Side-chain swaps in a minibinder for a putative glycosyltransferase

The target is a putative glycosyltransferase from Hyphomicrobiales.

Target sequence: MADPVQQSAGSLEGASRRASIPGFDTPETFEIVAASPEAALRSVESVICVPTFKRPELLERTLRSLAAQQGGHDFAIIVVENEGVERAGAERACALHTAGLFKGYVIVEPRQGNCKAYNAAWRCGLTRLPALKQVLGIDDDEEALPLWLDSLLRAAATAPAQLFGGSVTPVFEDQSRAWLSAHPVFRSHYDASGEVPILFSSANYLIRCEVLETLGYPFLDESFDFTGGGDSDFFRRSKEAGFRFWWVQDAAMRETMPGRRTEFSWIAARSLRNGAISATIERRLDPSVRGRLKVLAKSLVLLAASPFRGLPLGLRTGSVTIGLYHMQVAFGRLMSELGVSNEQYRKPDKN

Starting binder: GKALFNILLEIFAENDIRYQKEQLRLEASRRGDDSDVEERMERAARRVERAVETASGDDRYELFFEYLFRFVLRVLNANDHEWIFF

Computed backbone of the complex, before any changes:
């Protein structure tokens, strides 16, 4: 005899809660240009979001690495095209979708911006996948290793955390520059699985839907679209909301580093940017005069400490370029007080 | 003046509380036992707050130097990315 006890449908309750997510009363900004049948997506609990801009060949390589994932997991993919006119990545993804490479959606967010692309992909997943429990992500110039998805999903099933990150190994086109893998700009942020204080990058993630439902749309602050750091801002807001972070060492990816990214000027600009972004996020958390003084005091301590951090790093690695990192970060923090910004992402093909 | 000094003392004391709470959470996670971590975090915060509230004269300068010094040591010992938390 069936138990009359309340058994609410989880997907129905999840869809109702998602309709009430703060900010979802605003119009959607993206267009769906390919979709799998609802029946194929009804029970999907995981979606992999892949933003793309002017890189259709690299995008195909990324999508094929996702199709090759091991472990027998059910998942969908959302490809979000951020170039609204030519749509080269969307054209490639639609062809692969028609050929049966993956199930899910191909969408176009015509408003250029990294945060806009993520916001569109995550909103699409939350509104179109009724059983969704998590969003995952990979950039269109990365390849996931075969156990990447399995490793993240196993960790998410057991760890007391809601945000998960995995390793990204740099692969330098010019192998004579491979020593730069020790530089903090390129080096993986952690080296062991377990709880961590925070995550720093959206290159390799799993985020439980409850984080997105709590923080509300837009999930990333779109003022970061062309400076970078929207992911860092999101992670800091997640931490302030009480969410916990986990590193999954075996959830591995590779990213090919073109020769341009091994130039001193590029590395220095990225190091300055890291400093500026961190100070900007801290100022947003406390915009009072006291908050400005706190950011300044921290930046001055970091500057004063930078020779004592940088010299051992430089000696250990044999590199002045690597040893300058901490000083460059401190200068970046101080320069942000003058309103200087670097729009590194406005031209992603030059990034 | 003295107003700036008191603001800076409070800034570094607040930072010390934040760091202590983070370390307690990470330690509990590594042990797999977080049954009393919230209580320990609250106790750590109250201890710092009471010390700042009750200190006078030379004791306030000593506290400022102590919390500034702790902050500097944490920066020197942090990995390359953990500085965002201080």
């Amino acid at each position: 005899m069936a138990d009359p006890v309340q058994q609410s449908a989880g997907s129905l309750e999840g869809a109702s809660r998602r309709a009430s997510i703060p900010g979802f009363d605003t119009p959607e900004t993206f267009e769906i240009v390919a979709a799998s049948p609802e029946a194929a997506l009804r029970s999907v609990e995981s979606v992999i979001c892949v933003p793309t801009f002017k890189r259709p060949e690299l995008l195909e390589r990324t999508l094929r690495s996702l199709a090759a994932q091991q472990g027998g997991h059910d998942f969908a993919i959302i490809v979000v095209e951020n170039e609204g006119v030519e749509r080269a990545g969307a054209e490639r993804a639609c062809a692969l979708h028609t050929a049966g490479l993956f199930k899910g959606y191909v969408i176009v967010e015509p408003r250029q911006g990294n945060c806009k692309a993520y916001n569109a992909a995550w909103r699409c997943g939350l509104t179109r996948l009724p059983a969704l429990k998590q969003v995952l992500g990979i950039d269109d110039d990365e390849e996931a290793l075969p156990l990447w998805l399995d490793s993240l999903l196993r960790a998410a099933a057991t760890a007391p955390a809601q945000l998960f990150g995995g390793s990204v190994t740099p692969v330098f086109e010019d192998q004579s520059r491979a020593w730069l893998s020790a530089h903090p700009v390129f080096r993986s942020h952690y080296d062991a699985s377990g709880e961590v204080p925070i995550l720093f990058s959206s290159a390799n993630y799993l985020i439980r839907c409850e984080v997105l439902e709590t923080l509300g749309y837009p999930f990333l602050d779109e003022s970061f679209d062309f400076t970078g750091g929207g992911d860092s801002d999101f992670f800091r807001r997640s931490k302030e909301a009480g969410f916990r972070f986990w590193w999954v060492q075996d959830a591995a990816m590779r990213e090919t580093m073109p020769g341009r990214r091994t130039e001193f000027s590029w590395i220095a600009a990225r190091s300055l940017r890291n400093g500026a972004i961190s100070a900007t996020i801290e100022r947003r958390l406390d915009p009072s005069v006291r908050g400005r003084l706190k950011v300044l005091a921290k930046s001055l301590v970091l500057l004063a400490a930078s020779p004592f951090r940088g010299l051992p790093l430089g000696l250990r690695t044999g590199s002045v370029t690597i040893g300058l990192y901490h000083m460059q970060v401190a200068f970046g923090r101080l320069m942000s007080e003058l309103g200087v910004s670097n729009e590194q992402y406005r031209k992603p093909d030059k990034n | 003046g003295k107003a700036l000094f008191n603001i800076l003392l409070e800034i570094f004391a607040e930072n010390d509380i934040r760091y202590q709470k983070e370390q307690l959470r990470l330690e509990a996670s590594r042990r797999g036992d977080d049954s009393d971590v919230e209580e320990r975090m609250e106790r750590a915060a109250r201890r710092v707050e009471r010390a700042v509230e009750t200190a006078s004269g030379d004791d306030r300068y000593e506290l400022f130097f102590e919390y500034l010094f702790r902050f500097v040591l944490r920066v020197l010992n942090a990995n390359d990315h953990e500085w965002i938390f201080f």

Every structure and binding change here is computed, reflecting how a prediction model judges each candidate's interface, and none is measured.

1. Q: The binder's L8 rests on the target's L293, E22 meets P197 and pairs with K239, S29 hydrogen-bonds to E195, and L76 touches A305. Could swapping L to M at position 8, E to R at 22, S to Q at 29 and L to V at 76 weaken the interaction?

A: Yes, it is predicted to weaken, so the starting design remains the incumbent. V76 reaches the target's A305 and F308, but M8 and Q29 only graze the surface, and R22 loses the salt bridge. These losses may add up, though none is tested alone.

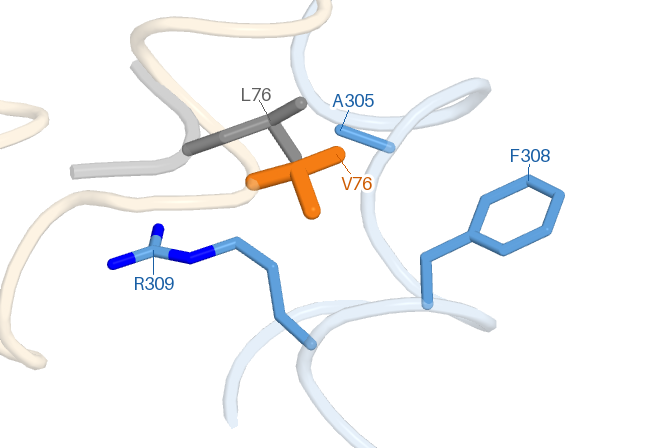
L to V at position 76 near the target's A305, F308 and R309, with the old side chain gray, the new one orange and target residues blue. Each close-up shows one of several predicted models, with close polar atoms joined by dashes; some don't hold up in repeat predictions, and the text doesn't count them.

2. Q: The binder's F71 lies against the target's K298 and V301, A78 bonds to R309 through its backbone, H81 contacts P184, H189 and F200, and F85 contacts P197, I198, F200 and K239. Do F to W at position 71, A to F at 78, H to R at 81 and F to M at 85 raise, lower or preserve binding?

A: They lower predicted binding sharply. No reliable pose emerges, so contacts cannot explain the drop. The larger side chains may simply not fit.

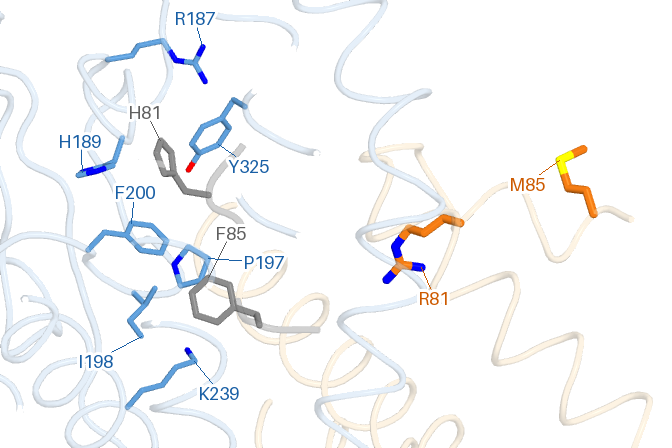
F to M at 85 and H to R at 81, overlaid on the earlier pose near the target's H189, P197 and F200.

3. Q: R18, in the binder's first helix, pairs with the target's E240 but sits near the like-charged R236. Would ordering R to K at position 18 give a better binder?

A: No, the prediction is an equivalent binder, and the incumbent stays. K18 makes no lasting contact. Perhaps the lost attraction and repulsion cancel, or neither matters much.

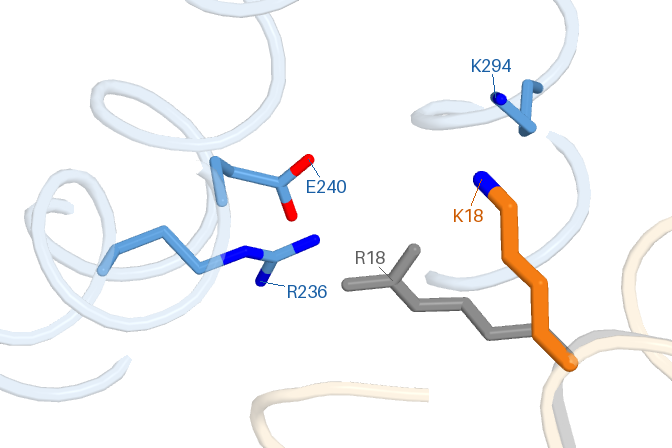
R to K at 18, with the target's R236, E240 and K294.

4. Q: The binder's E22 touches the target's P197 and pairs with K239. What does E to W at position 22 do to target engagement?

A: Probably nothing, by prediction, and it is not kept. W22 spreads over the target's E195, V196 and P197, while the binder's L26 loses E195 and V196. The ring seems to take over a neighbour's surface, and the salt bridge appears dispensable.

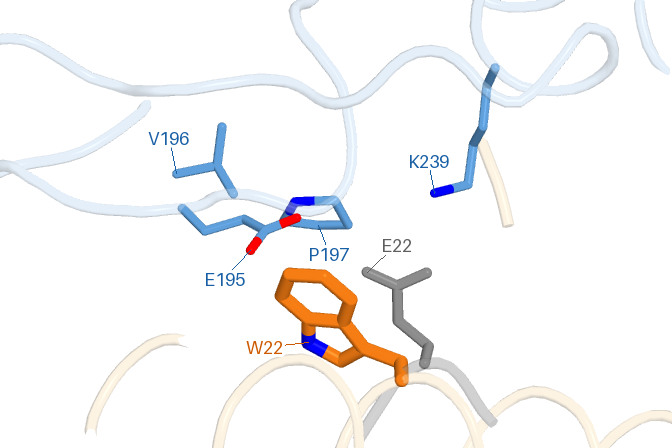
E to W at 22, with the target's E195, V196, P197 and K239.

5. Q: The binder's L8 touches the target's L293, R18 pairs with E240, E22 meets P197 and K239, and L26 covers E195 through P197. Are L to W at position 8, R to T at 18, E to M at 22 and L to M at 26 likely to harm binding?

A: Yes, the predicted harm is large. W8 adds the target's A297 and both methionines keep the packing, but the salt bridges go. Elsewhere, the binder's F86 loses its backbone bond to the target's K298, and H81 leaves F200. Since positions 18 and 22 each give up their bridges harmlessly alone, the cost may lie in the combination or the loosened tail.

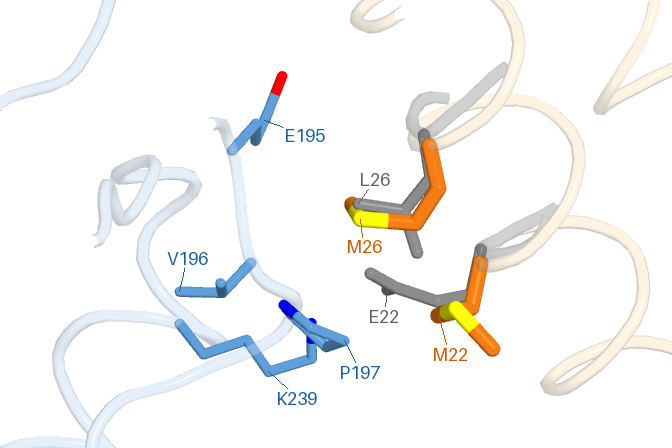
L to M at 26 and E to M at 22, with the target's E195, V196, P197 and K239.

6. Q: The binder's F12 brushes the target's A297, V75 contacts L302 and R309, L76 touches A305, and H81 sits against P184, H189 and F200. Could F to G at position 12, V to D at 75, L to M at 76 and H to Y at 81 weaken the interaction?

A: Yes, it is expected to weaken greatly. The binder shifts: G12, D75 and Y81 hold no stable contacts, and M76 only skims the target's R309. Placing a charge beside the target's L302 is plausibly costly, as is putting glycine in a helix.

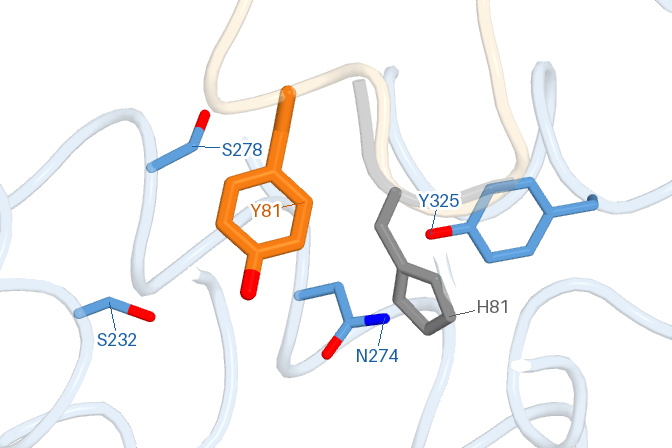
H to Y at 81, with the old binder overlaid on the new pose near the target's S232, N274, S278 and Y325.

7. Q: The binder's L8 leans on the target's L293. Does L to Y at position 8 raise, lower or preserve binding?

A: It preserves predicted binding, and the incumbent stands. Y8 touches the target's L293 and A297 and hydrogen-bonds to the L293 backbone. Evidently a ring fits here, but the extra contacts bring no clear gain.

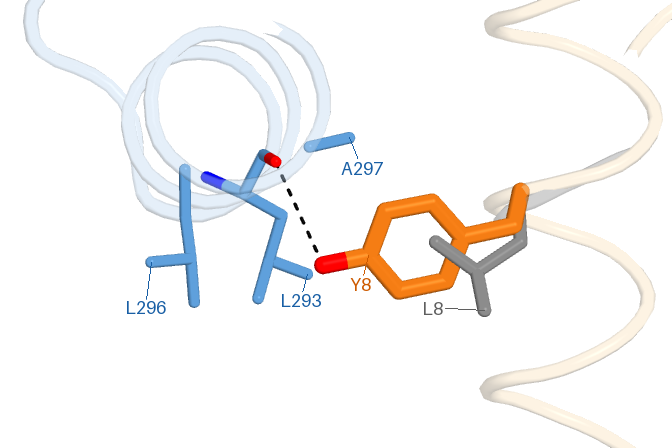
L to Y at 8, with the target's L293, L296 and A297.

8. Q: The binder's R25 sits near the target's like-charged R244, F71 covers K298 and V301, W83 nestles against S278, L302 and V329, and F85 meets P197, I198, F200 and K239. Would ordering R to H at position 25, F to D at 71, W to A at 83 and F to Q at 85 give a better binder?

A: No, a worse one is predicted. H25 gains a hydrogen bond to the target's E195, and Q85 retains I198 and F200. However, D71 hardly reaches V301, and A83 keeps only its backbone bond to K298. Lost aromatic packing is the likely cost, though no single ring can be blamed.

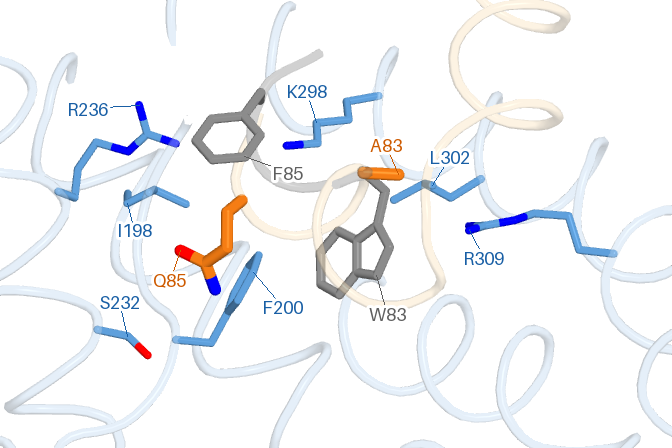
W to A at 83 and F to Q at 85, near the target's I198, F200, K298 and L302.

9. Q: The binder's D80 pairs with the target's R187 and hydrogen-bonds to H326, while I84 touches F200 and S278. F71 and F85 still lie on the target's V301 and F200 patches. How do F to K at position 71, D to W at 80, I to K at 84 and F to W at 85 affect engagement?

A: Engagement is predicted to be far weaker. There is no trustworthy pose to inspect, but both new lysines replace nonpolar residues near the target's K298, so repulsion is one possibility.

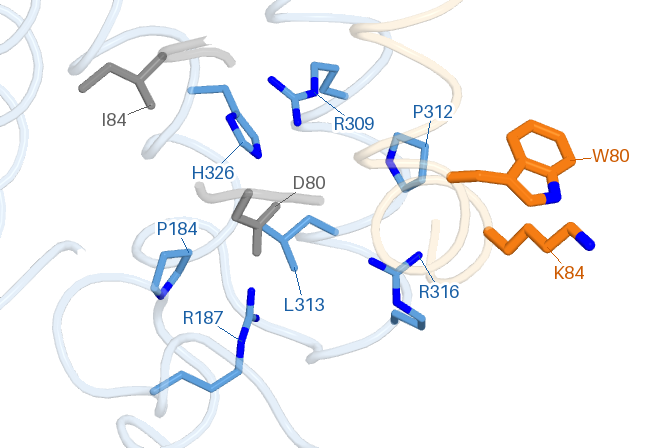
D to W at 80 and I to K at 84, overlaid on the earlier pose near the target's P184, R187 and H326.

10. Q: N15, in the binder's first helix, has no consistent contact with the target. Is N to F at position 15 likely to be harmful?

A: No, it is predicted to help, and this candidate becomes the incumbent. F15 lies against the target's K294 and K298, while the binder's F12 settles on A297 and E14 on K294. The ring probably exploits the lysines' nonpolar stems, outweighing W83's lost contacts with the target's K298 and L302.

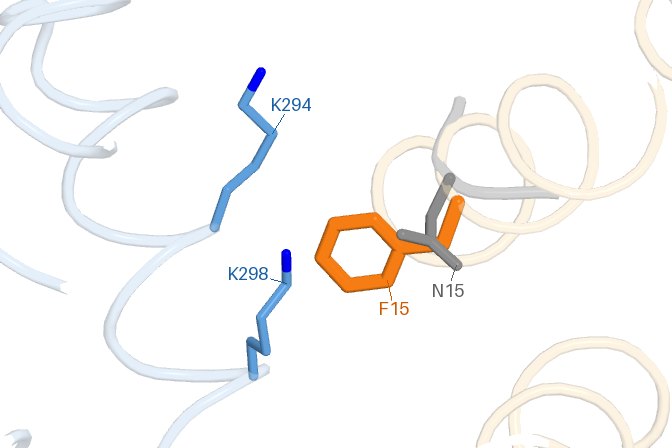
N to F at 15, with the target's K294 and K298.

11. Q: In the new incumbent, R18 pairs with the target's E240, R25 touches E195 and R244, D80 pairs with R187 and R316 and bonds to H326, and F85 bonds to R236 through its backbone. Could R to L at position 18, R to A at 25, D to W at 80 and F to Q at 85 weaken the interaction?

A: Yes, the prediction is weaker binding. L18 and A25 lose touch, while Q85 contacts the target's I198, F200 and R236. W80 packs in the aspartate's place without its salt bridges or hydrogen bond. This basic patch probably prefers an acid, although the other swaps cloud that inference.

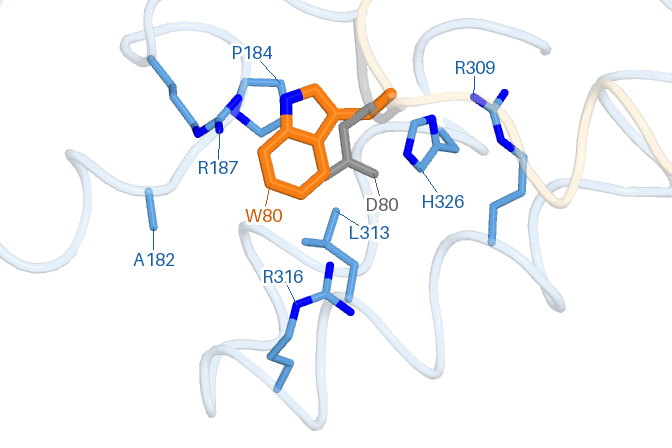
D to W at 80, with the target's P184, R187, L313, R316 and H326.

12. Q: The binder's G1 makes no lasting contact, D34 pairs with the target's R244, F71 rests on K298 and V301, and F86 touches P197. Do G to S at position 1, D to E at 34, F to Y at 71 and F to L at 86 raise, lower or preserve binding?

A: They raise predicted binding, and all four join F15 in the incumbent. S1 stays free, E34 keeps the salt bridge despite nearing the target's E195, and Y71 packs as before. L86 bonds through its backbone to the target's K298, and the binder's W83 regains K298 and L302. A better-seated tail may explain the gain, but no swap earns individual credit.

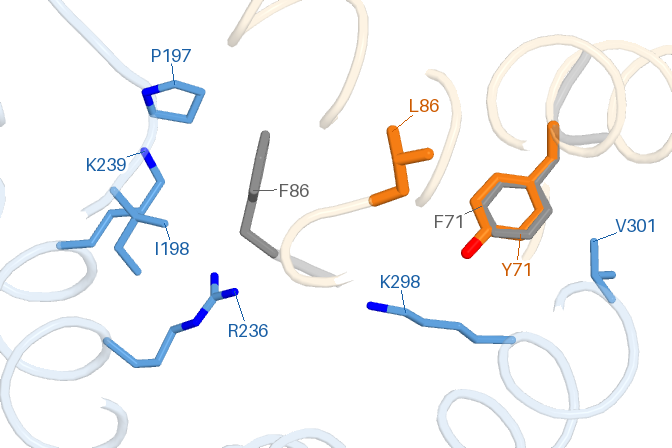
F to Y at 71 and F to L at 86, near the target's P197, K298 and V301.

13. Q: The binder's R25 touches the target's E195 and lies close to R244. Would ordering R to N at position 25 give a better binder?

A: No, an equivalent one is expected, so R25 stays. N25 hydrogen-bonds to the target's E195 and removes the like-charge pairing, which suggests that repulsion costs little.

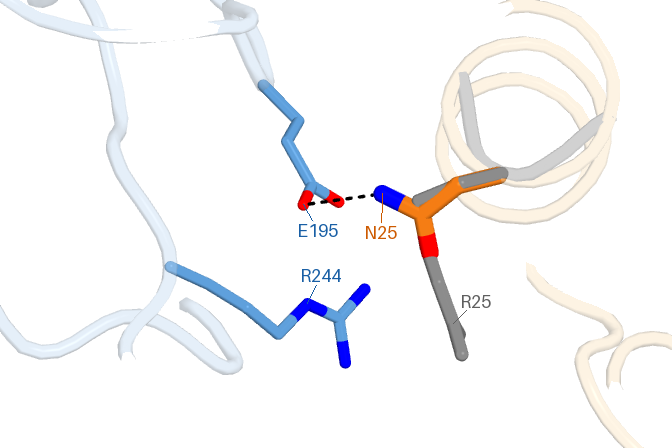
R to N at 25, with the target's E195 and R244.

14. Q: The binder's F15 now rests on the target's K294. What follows for engagement from F to E at position 15?

A: Probably weaker engagement, the model predicts, so F15 stays. E15 forms a salt bridge with the target's K294, but the binder's E14 loses its own, and F12 leaves A297. The acid seems to compete with its neighbour while giving up the ring's packing.

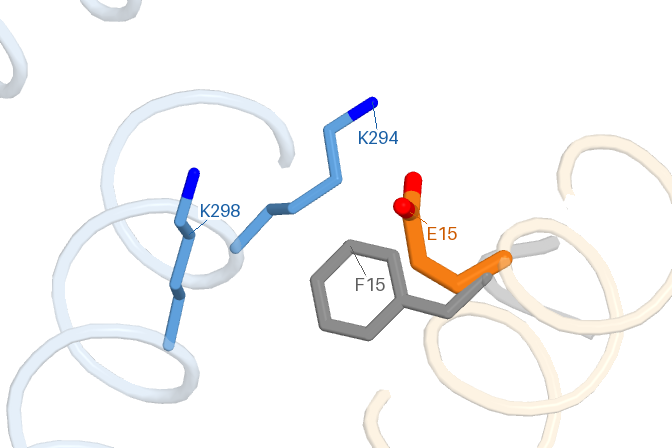
F to E at 15, with the target's K294 and K298.

The best design is candidate 12, predicted to bind far better than the start, with a confidently modelled interface. It carries G to S at position 1, N to F at 15, D to E at 34, F to Y at 71 and F to L at 86.

Final binder: SKALFNILLEIFAEFDIRYQKEQLRLEASRRGDESDVEERMERAARRVERAVETASGDDRYELFFEYLFRYVLRVLNANDHEWIFL

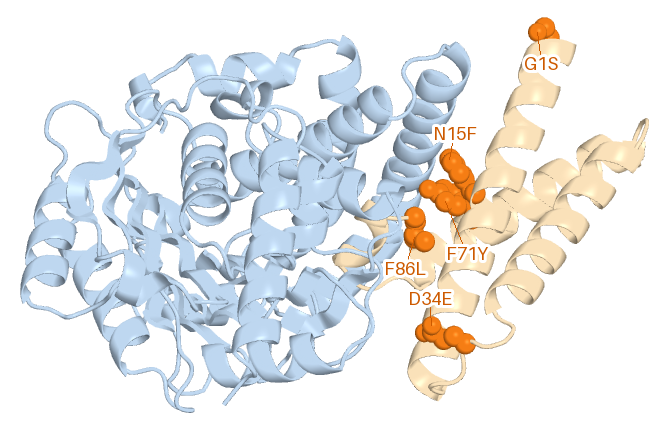
The final complex, with the target pale blue, the binder pale orange and the side chains that differ from the start as orange spheres.

What does this target want? The predictions favor a ring at binder position 15 against the target's K294, the only gain traced to a single swap. They also favor keeping nonpolar I11 and F12 along the target's L293 to V301 stretch, with E10 and E14 pairing with its nearby basic residues.

On evidence from grouped swaps, they favor F or Y at binder position 71, nonpolar residues at 75 and 76, an acid at 80 facing the target's R187, and histidine at 81. The binder's W83, I84 and F85 supply nonpolar bulk against the target's L302, V329, F200 and P197, while the tail's backbone bonds to K298.

Binder positions 8, 18, 22 and 25 each tolerate the single swap tried, without predicted gain. The things to avoid are an acid at 15 and, less certainly, charges at 71, 75 or 84, stripping the tail's rings at 83 and 85, or crowding positions 78 to 81 with larger side chains.